# Substitutions in a minibinder against a DUF481 protein

The target is a DUF481 domain-containing protein from Hymenobacter.

Target sequence: MQQPLRFYTGFFVLLSWLLASCSVYAPLQPGAPVIRQKGEAEVVASAYLNGRLEASASYSPVEHVIVRAAGGLRAGGGDSTYFRNRQMELGLGTYRYLNEQWLVGGLIGYGFGRSNRRFSRDGFETLWLDSVVTYEYAARYHKLFADAYVANDAGRVTYGGAFRLSQVRFTSLTDKGLPLPLQRMTRAEPMLFMRFSGRNSFRWLQLQLASSLSWSPDERKHSSSDIRVRDTKEARLFTSFGLVAYPHLFNEK

Starting binder sequence: SEKIEAFERFLDSQLDRFEDFYERARERGRDPDDESVQFRLRFFLFDAFFRARRFLPDDDEDFLRLVLYFLRFFFDFLSISRSSR

Predicted starting complex, target first:
Amino acid sequence: MQQPLRFYTGFFVLLSWLLASCSVYAPLQPGAPVIRQKGEAEVVASAYLNGRLEASASYSPVEHVIVRAAGGLRAGGGDSTYFRNRQMELGLGTYRYLNEQWLVGGLIGYGFGRSNRRFSRDGFETLWLDSVVTYEYAARYHKLFADAYVANDAGRVTYGGAFRLSQVRFTSLTDKGLPLPLQRMTRAEPMLFMRFSGRNSFRWLQLQLASSLSWSPDERKHSSSDIRVRDTKEARLFTSFGLVAYPHLFNEK
Amino acid sequence: SEKIEAFERFLDSQLDRFEDFYERARERGRDPDDESVQFRLRFFLFDAFFRARRFLPDDDEDFLRLVLYFLRFFFDFLSISRSSR
Repeated sequence: MQQPLRFYTGFFVLLSWLLASCSVYAPLQPGAPVIRQKGEAEVVASAYLNGRLEASASYSPVEHVIVRAAGGLRAGGGDSTYFRNRQMELGLGTYRYLNEQWLVGGLIGYGFGRSNRRFSRDGFETLWLDSVVTYEYAARYHKLFADAYVANDAGRVTYGGAFRLSQVRFTSLTDKGLPLPLQRMTRAEPMLFMRFSGRNSFRWLQLQLASSLSWSPDERKHSSSDIRVRDTKEARLFTSFGLVAYPHLFNEK
Repeated sequence: SEKIEAFERFLDSQLDRFEDFYERARERGRDPDDESVQFRLRFFLFDAFFRARRFLPDDDEDFLRLVLYFLRFFFDFLSISRSSR
């Protein structure tokens, strides 16, 4: 009796570490390019607390037009527990300064990605038998998204937020090669960020901290029967540290 | 004596604060990956970053040092959170 209880308690603690997130879906950060006029560009490189890396580049080829590209990568993992992801997106949008401090803008776009996650849950047995249920999710998906963003860009500190609405379509979503009953999902993704700017020769360089939430607004429709669908639609919190560069400022004093 | 030296001490104190919080959660039997623990860690990170705004230096050498100290801070923060895995 005590052996199974102590074992399950210790195993549950270990599995909790391995199951910090069960979702195979990991979104890219919603876009919030801080661009004032044509010819300006913004490049961001970010690292997430879960080890995912992300880069984005935005450019204004003509007034009030932004083009953006972003990509993300997580190549981590052992053989028994892992999360691997690669994705990219392209966006097109607009920006407008309401005054000298406040920027608003919006983007629409398209992305695609591939993701794999393997983890185990305790498949408890009451007799002498220990059981572990292993999940091996593989996903390929496309997404359409719309972003709105606002930023205050008045000095050494820039701060703001964005909101993304995405429609994700799975071209493949499997557990151990067997399809899951989820072809599409909607994601709502608010984001907040803060940046510190350099001066003088380093006006082109900023530090950023950003955090976002991602959840599926229709989660209730699918939450009742299949834990693997619930895993995929799980609400997630993402936090990243980034370096921001403005190439159009590289040679300014 | 300088803002940047005060900033380094500030970041070190924030890392100590994070380690202490994390150890207390572990001692109380809380799962470090529990949603409330993870939310509080992220709150502490944002609070530290926001409070760091007062240390922004005016000269280029100190700004580069600030960037390097933040990079070190981030890696140390990752090390603390990963030690619970």

All structures and binding effects here are computed, not measured, and may be mistaken.

## L56->Y and S84->D

What L56->Y with S84->D does to predicted binding is weaken it, so the starting design remains the incumbent. In a binder loop, Y56 keeps leucine's contacts with target R156 and F196 and adds hydrogen bonds to the target backbone. However, the binder shifts, and its D58 loses a salt bridge to target R156. D84 has no stable contact. The new bonds may not repay what the shift costs.

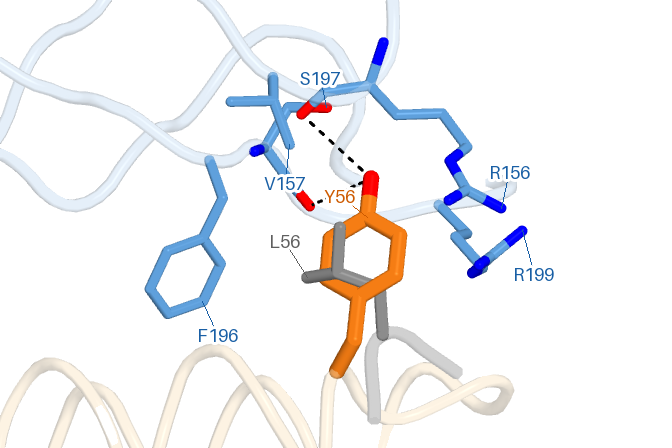
L56->Y, old side chain gray and new orange, with target R156, F196, S197 and R199 in blue. These views use one predicted model apiece and draw its polar contacts as dashes; the text goes by what most predictions agree on, which may be fewer bonds.

## E35->P and F74->V

If tested, E35->P with F74->V is predicted to come out ahead, and it becomes the incumbent. In binder helix 2, P35 gains contact with target L18. In helix 3, the smaller V74 gives up target A47 and L49 but keeps F241. The binder shifts, bringing its L45, F73 and F77 against that ring, so removing bulk may let neighbors settle in.

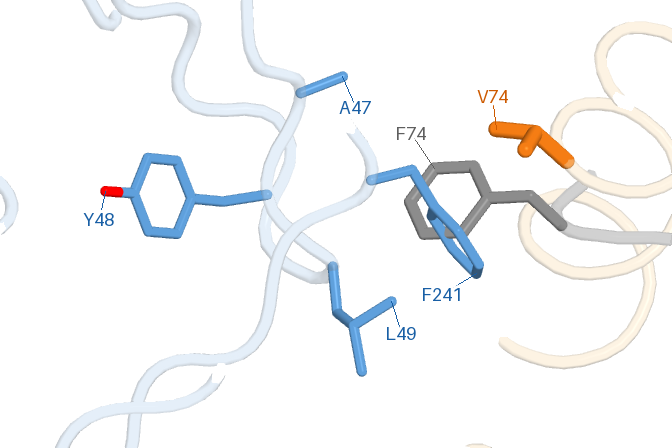
F74->V with target A47, L49 and F241.

## D47->L and F63->Y

The variant with D47->L and F63->Y behaves as an improved binder in the model, and both substitutions carry forward. Position 47 makes no lasting contact either way. In helix 3, Y63 still lies against target S197, G198, F202 and L205, and now hydrogen-bonds to the backbone of G198 and L205. Tyrosine plausibly helps by adding a polar anchor while preserving the ring's fit.

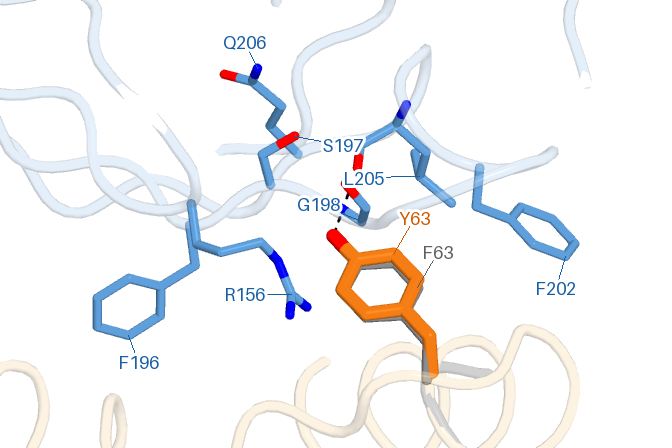
F63->Y with target S197, G198, F202 and L205.

## D34->E and F70->I

D34->E with F70->I weakens predicted binding greatly. Binder loop position 34 stays out of contact. In helix 3, F70 spans target strand residues L207 and F241, whereas isoleucine reaches only L207. Binder F73 and F77 also lose target F241, suggesting that the ring supports a larger hydrophobic cluster.

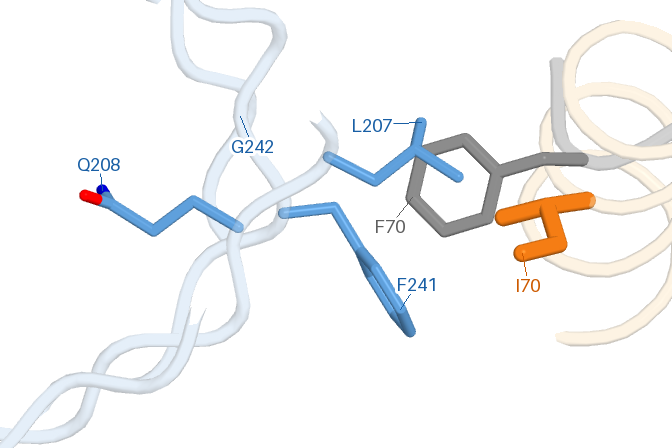
F70->I with target L207 and F241.

## L41->Y and F70->M

L41->Y with F70->M is expected to come out far behind the incumbent. In helix 2, Y41 gains target L49. M70 keeps both target L207 and F241, yet binder F73 loses F241 and binder F46 leaves target A210 and S211. A flexible chain may be a poor replacement for a flat ring, although Y41 could also be responsible.

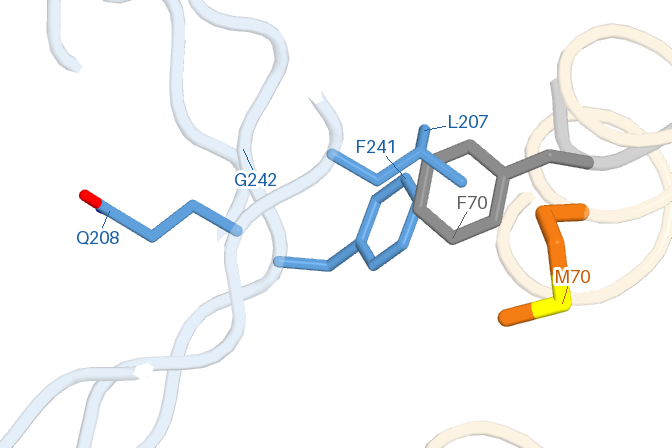
F70->M with target L207 and F241.

## D34->N and F70->N

The D34->N, F70->N variant is modelled as a badly compromised binder. Position 34 again has no stable contact. The small, polar N70 loses target F241, as does binder F77. Branched, flexible and polar replacements have now all fared poorly, pointing toward an aromatic preference at 70, though none is tried alone.

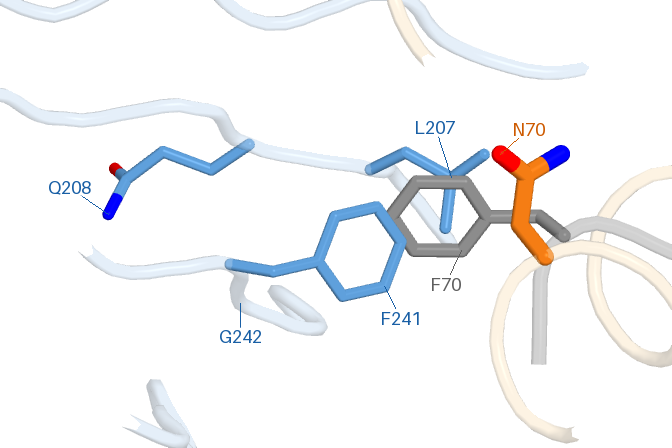
F70->N with target L207 and F241.

## L71->I and S81->Y

What L71->I with S81->Y does to predicted binding is strengthen it, giving a new incumbent. Both sit in helix 3. I71 only grazes target L243, which leucine contacted, while Y81 reaches target loop residue L49, which serine did not. Covering more of that hydrophobic side chain is the likelier source of the gain.

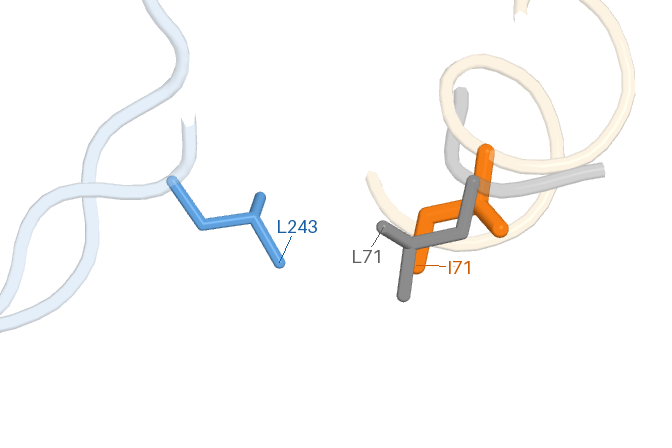
L71->I with target L243.

## R42->Q and A52->S

If tested, R42->Q with A52->S is expected to trail the incumbent by a wide margin. In helix 2, Q42 retains arginine's hydrogen bond to target T239 and contact with L237, but trades packing against T239 for S211. Position 52 skims target F196 either way, and binder Y63 loses its packing against target L205. These modest changes do not clearly explain so large a drop.

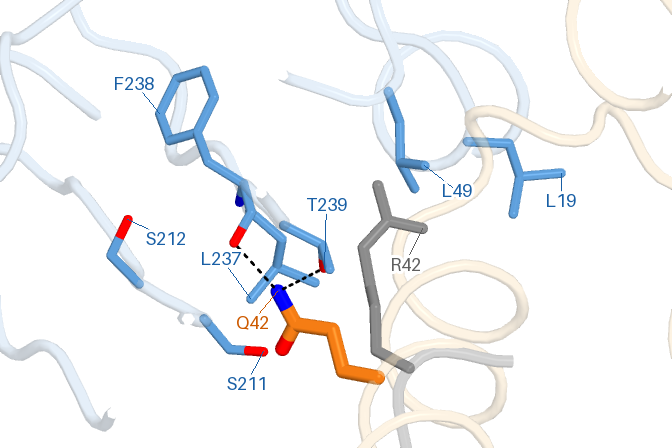
R42->Q with target S211, L237 and T239.

## F50->L and A52->S

The F50->L, A52->S variant behaves as a much poorer binder in the prediction. In helix 2, L50 loses the ring's contact with target M194, while S52 still only brushes target F196. Binder Y63 again loses its packing against target L205. Since both serine variants share that loss, A52->S may contribute.

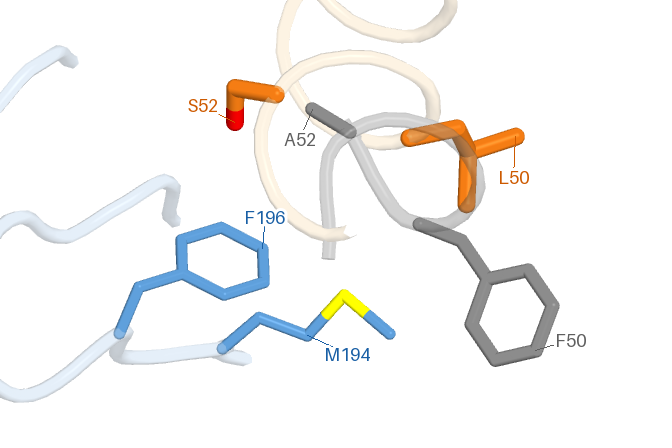
F50->L and A52->S with target M194 and F196.

## P32->A and V74->F

P32->A with V74->F sharply weakens predicted binding. Restoring F74 recovers target A47 and L49, but binder F77 loses target F241. This supports the idea that a small residue at 74 leaves room for its neighbors. Binder position 32 makes no lasting contact, though removing proline could loosen its loop.

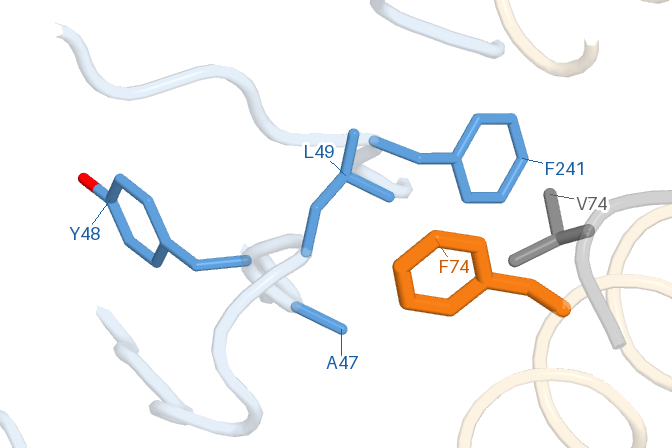
V74->F with target A47, L49 and F241.

## D20->E and S36->G

D20->E with S36->G is predicted to finish about level with the incumbent, which stays. Neither binder position, in helices 1 and 2 respectively, engages the target steadily before or after, which probably explains the indifference.

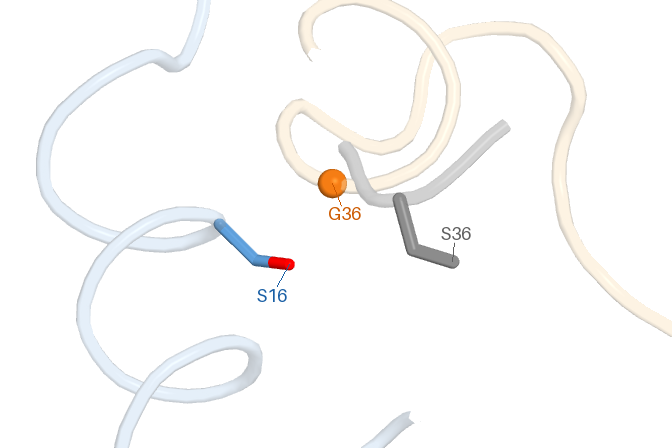
S36->G with target S16.

## Q38->R and V67->E

The Q38->R, V67->E variant is modelled as a far poorer binder, with no reliable placement on the target. In the incumbent, Q38 hardly reaches target L19, while V67 in helix 3 rests against target L205 and L207. Burying a carboxylate between leucines would be costly, a likely explanation even without new contacts to inspect.

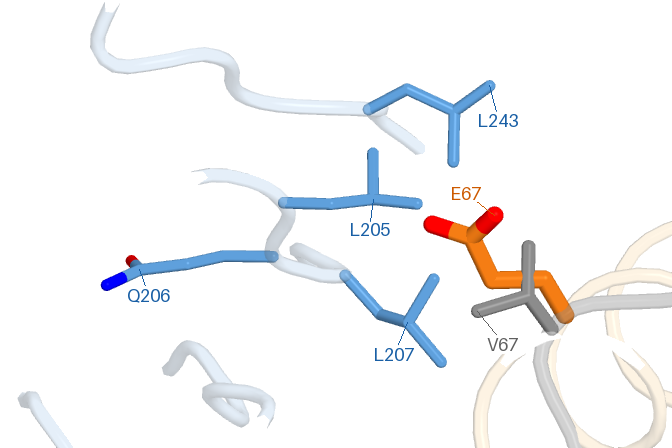
V67->E, laid onto the incumbent's pose, with target L205 and L207.

## F49->E and L56->F

What F49->E with L56->F does to predicted binding is weaken it severely, leaving the binder's position uncertain. The incumbent's F49, in helix 2, covers target strand residues M194, F196, L207, Q208 and L209. Glutamate would put charge on this largely nonpolar patch, probably the main problem, although extra bulk at 56 may add to it.

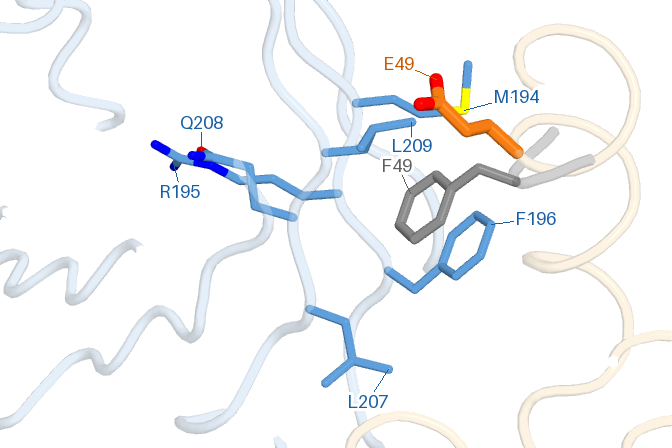
F49->E, laid onto the incumbent's pose, with target M194, F196, L207 and L209.

## Q38->M and R42->Q

If tested, Q38->M with R42->Q is expected to fall far behind the incumbent. M38 gains target L49, and Q42 keeps target L237 and T239, hydrogen bond included. The contacts do not explain the loss. Both Q42 variants fare badly, so arginine's length or charge may matter.

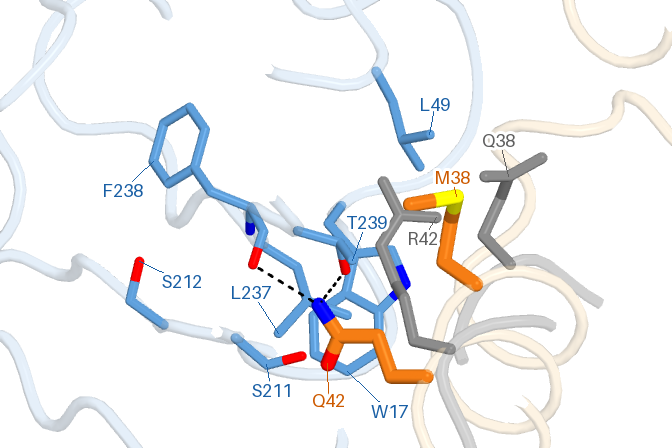
R42->Q and Q38->M with target L49, S211, L237 and T239.

## F46->L and F73->A

The F46->L, F73->A variant behaves as a heavily compromised binder in the model. In helix 2, L46 keeps target L209 but loses A210 and S211. In helix 3, A73 no longer reaches target F241. The binder shifts, and its D58 loses a backbone hydrogen bond to target N200. Shrinking both rings probably removes packing that holds the helices in place.

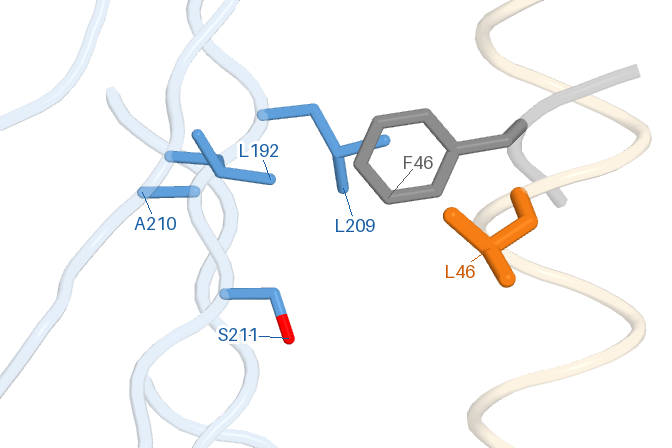
F46->L with target L209, A210 and S211.

## L56->F and V67->I

L56->F with V67->I greatly weakens computed binding. F56 keeps target F196 but exchanges R156 for L207. I67 retains valine's partners, while binder Y63 loses its packing against target L205. Either enlargement could crowd this region, and every variant with a ring at 56 has ranked lower.

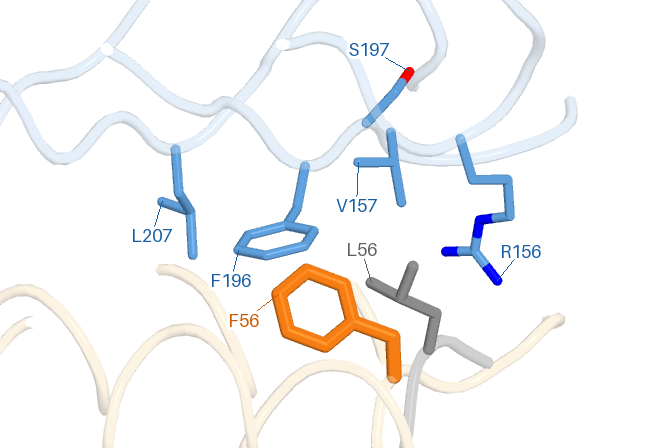
L56->F with target R156, F196 and L207.

## F50->L and L78->Y

F50->L with L78->Y is predicted to come out behind the incumbent. In helix 3, Y78 keeps target L49 and adds G51. This time L50 retains target M194, so losing that contact cannot explain both L50 results. Binder F46 loses target A210, hinting at a subtler change in fit.

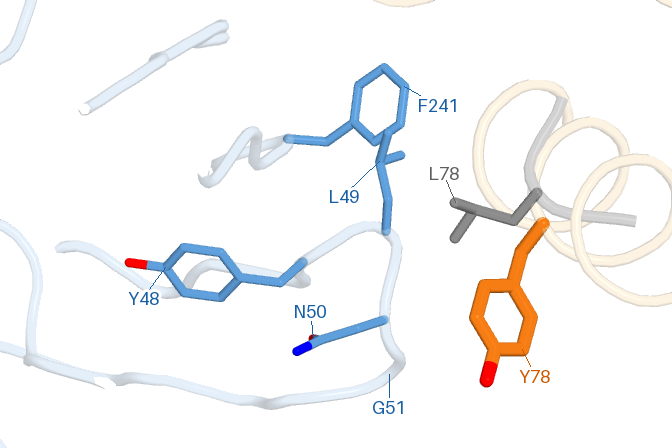
L78->Y with target L49 and G51.

## The final design

The best design carries E35->P, D47->L, F63->Y, L71->I, F74->V and S81->Y. It is predicted to bind far better than the start, with a confidently modelled interface.

Final sequence: SEKIEAFERFLDSQLDRFEDFYERARERGRDPDDPSVQFRLRFFLFLAFFRARRFLPDDDEDYLRLVLYFIRFVFDFLSIYRSSR

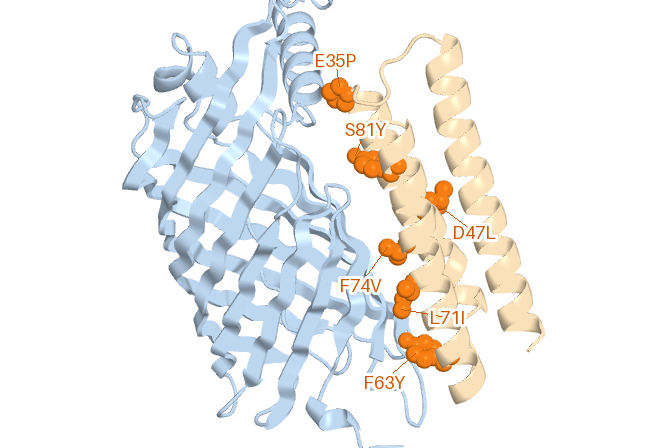
The final complex, target pale blue and binder pale orange, with side chains that differ from the start as orange spheres.

## What this target wants from a binder

The predictions favor a broad hydrophobic face laid across the target's strands, although paired substitutions leave individual preferences as inferences. Aromatic rings suit binder positions 46, 49 and 50, over target M194, F196 and L207 through S211. They also suit binder positions 70, 73 and 77, around target F241, with a small valine at 74. Binder L78 and Y81 extend this face to target L49.

Polar anchors complete the favored interface: binder R42 at target T239, binder D58 paired with target R156 and R199, binder D60 at target S201, and binder Y63 bonding to the target backbone.

The predictions argue against charge at binder positions 49 and 67, rings at 56 and 74, glutamine at 42, and nonaromatic replacements at 70. They favor new contacts that leave the surrounding packing well seated.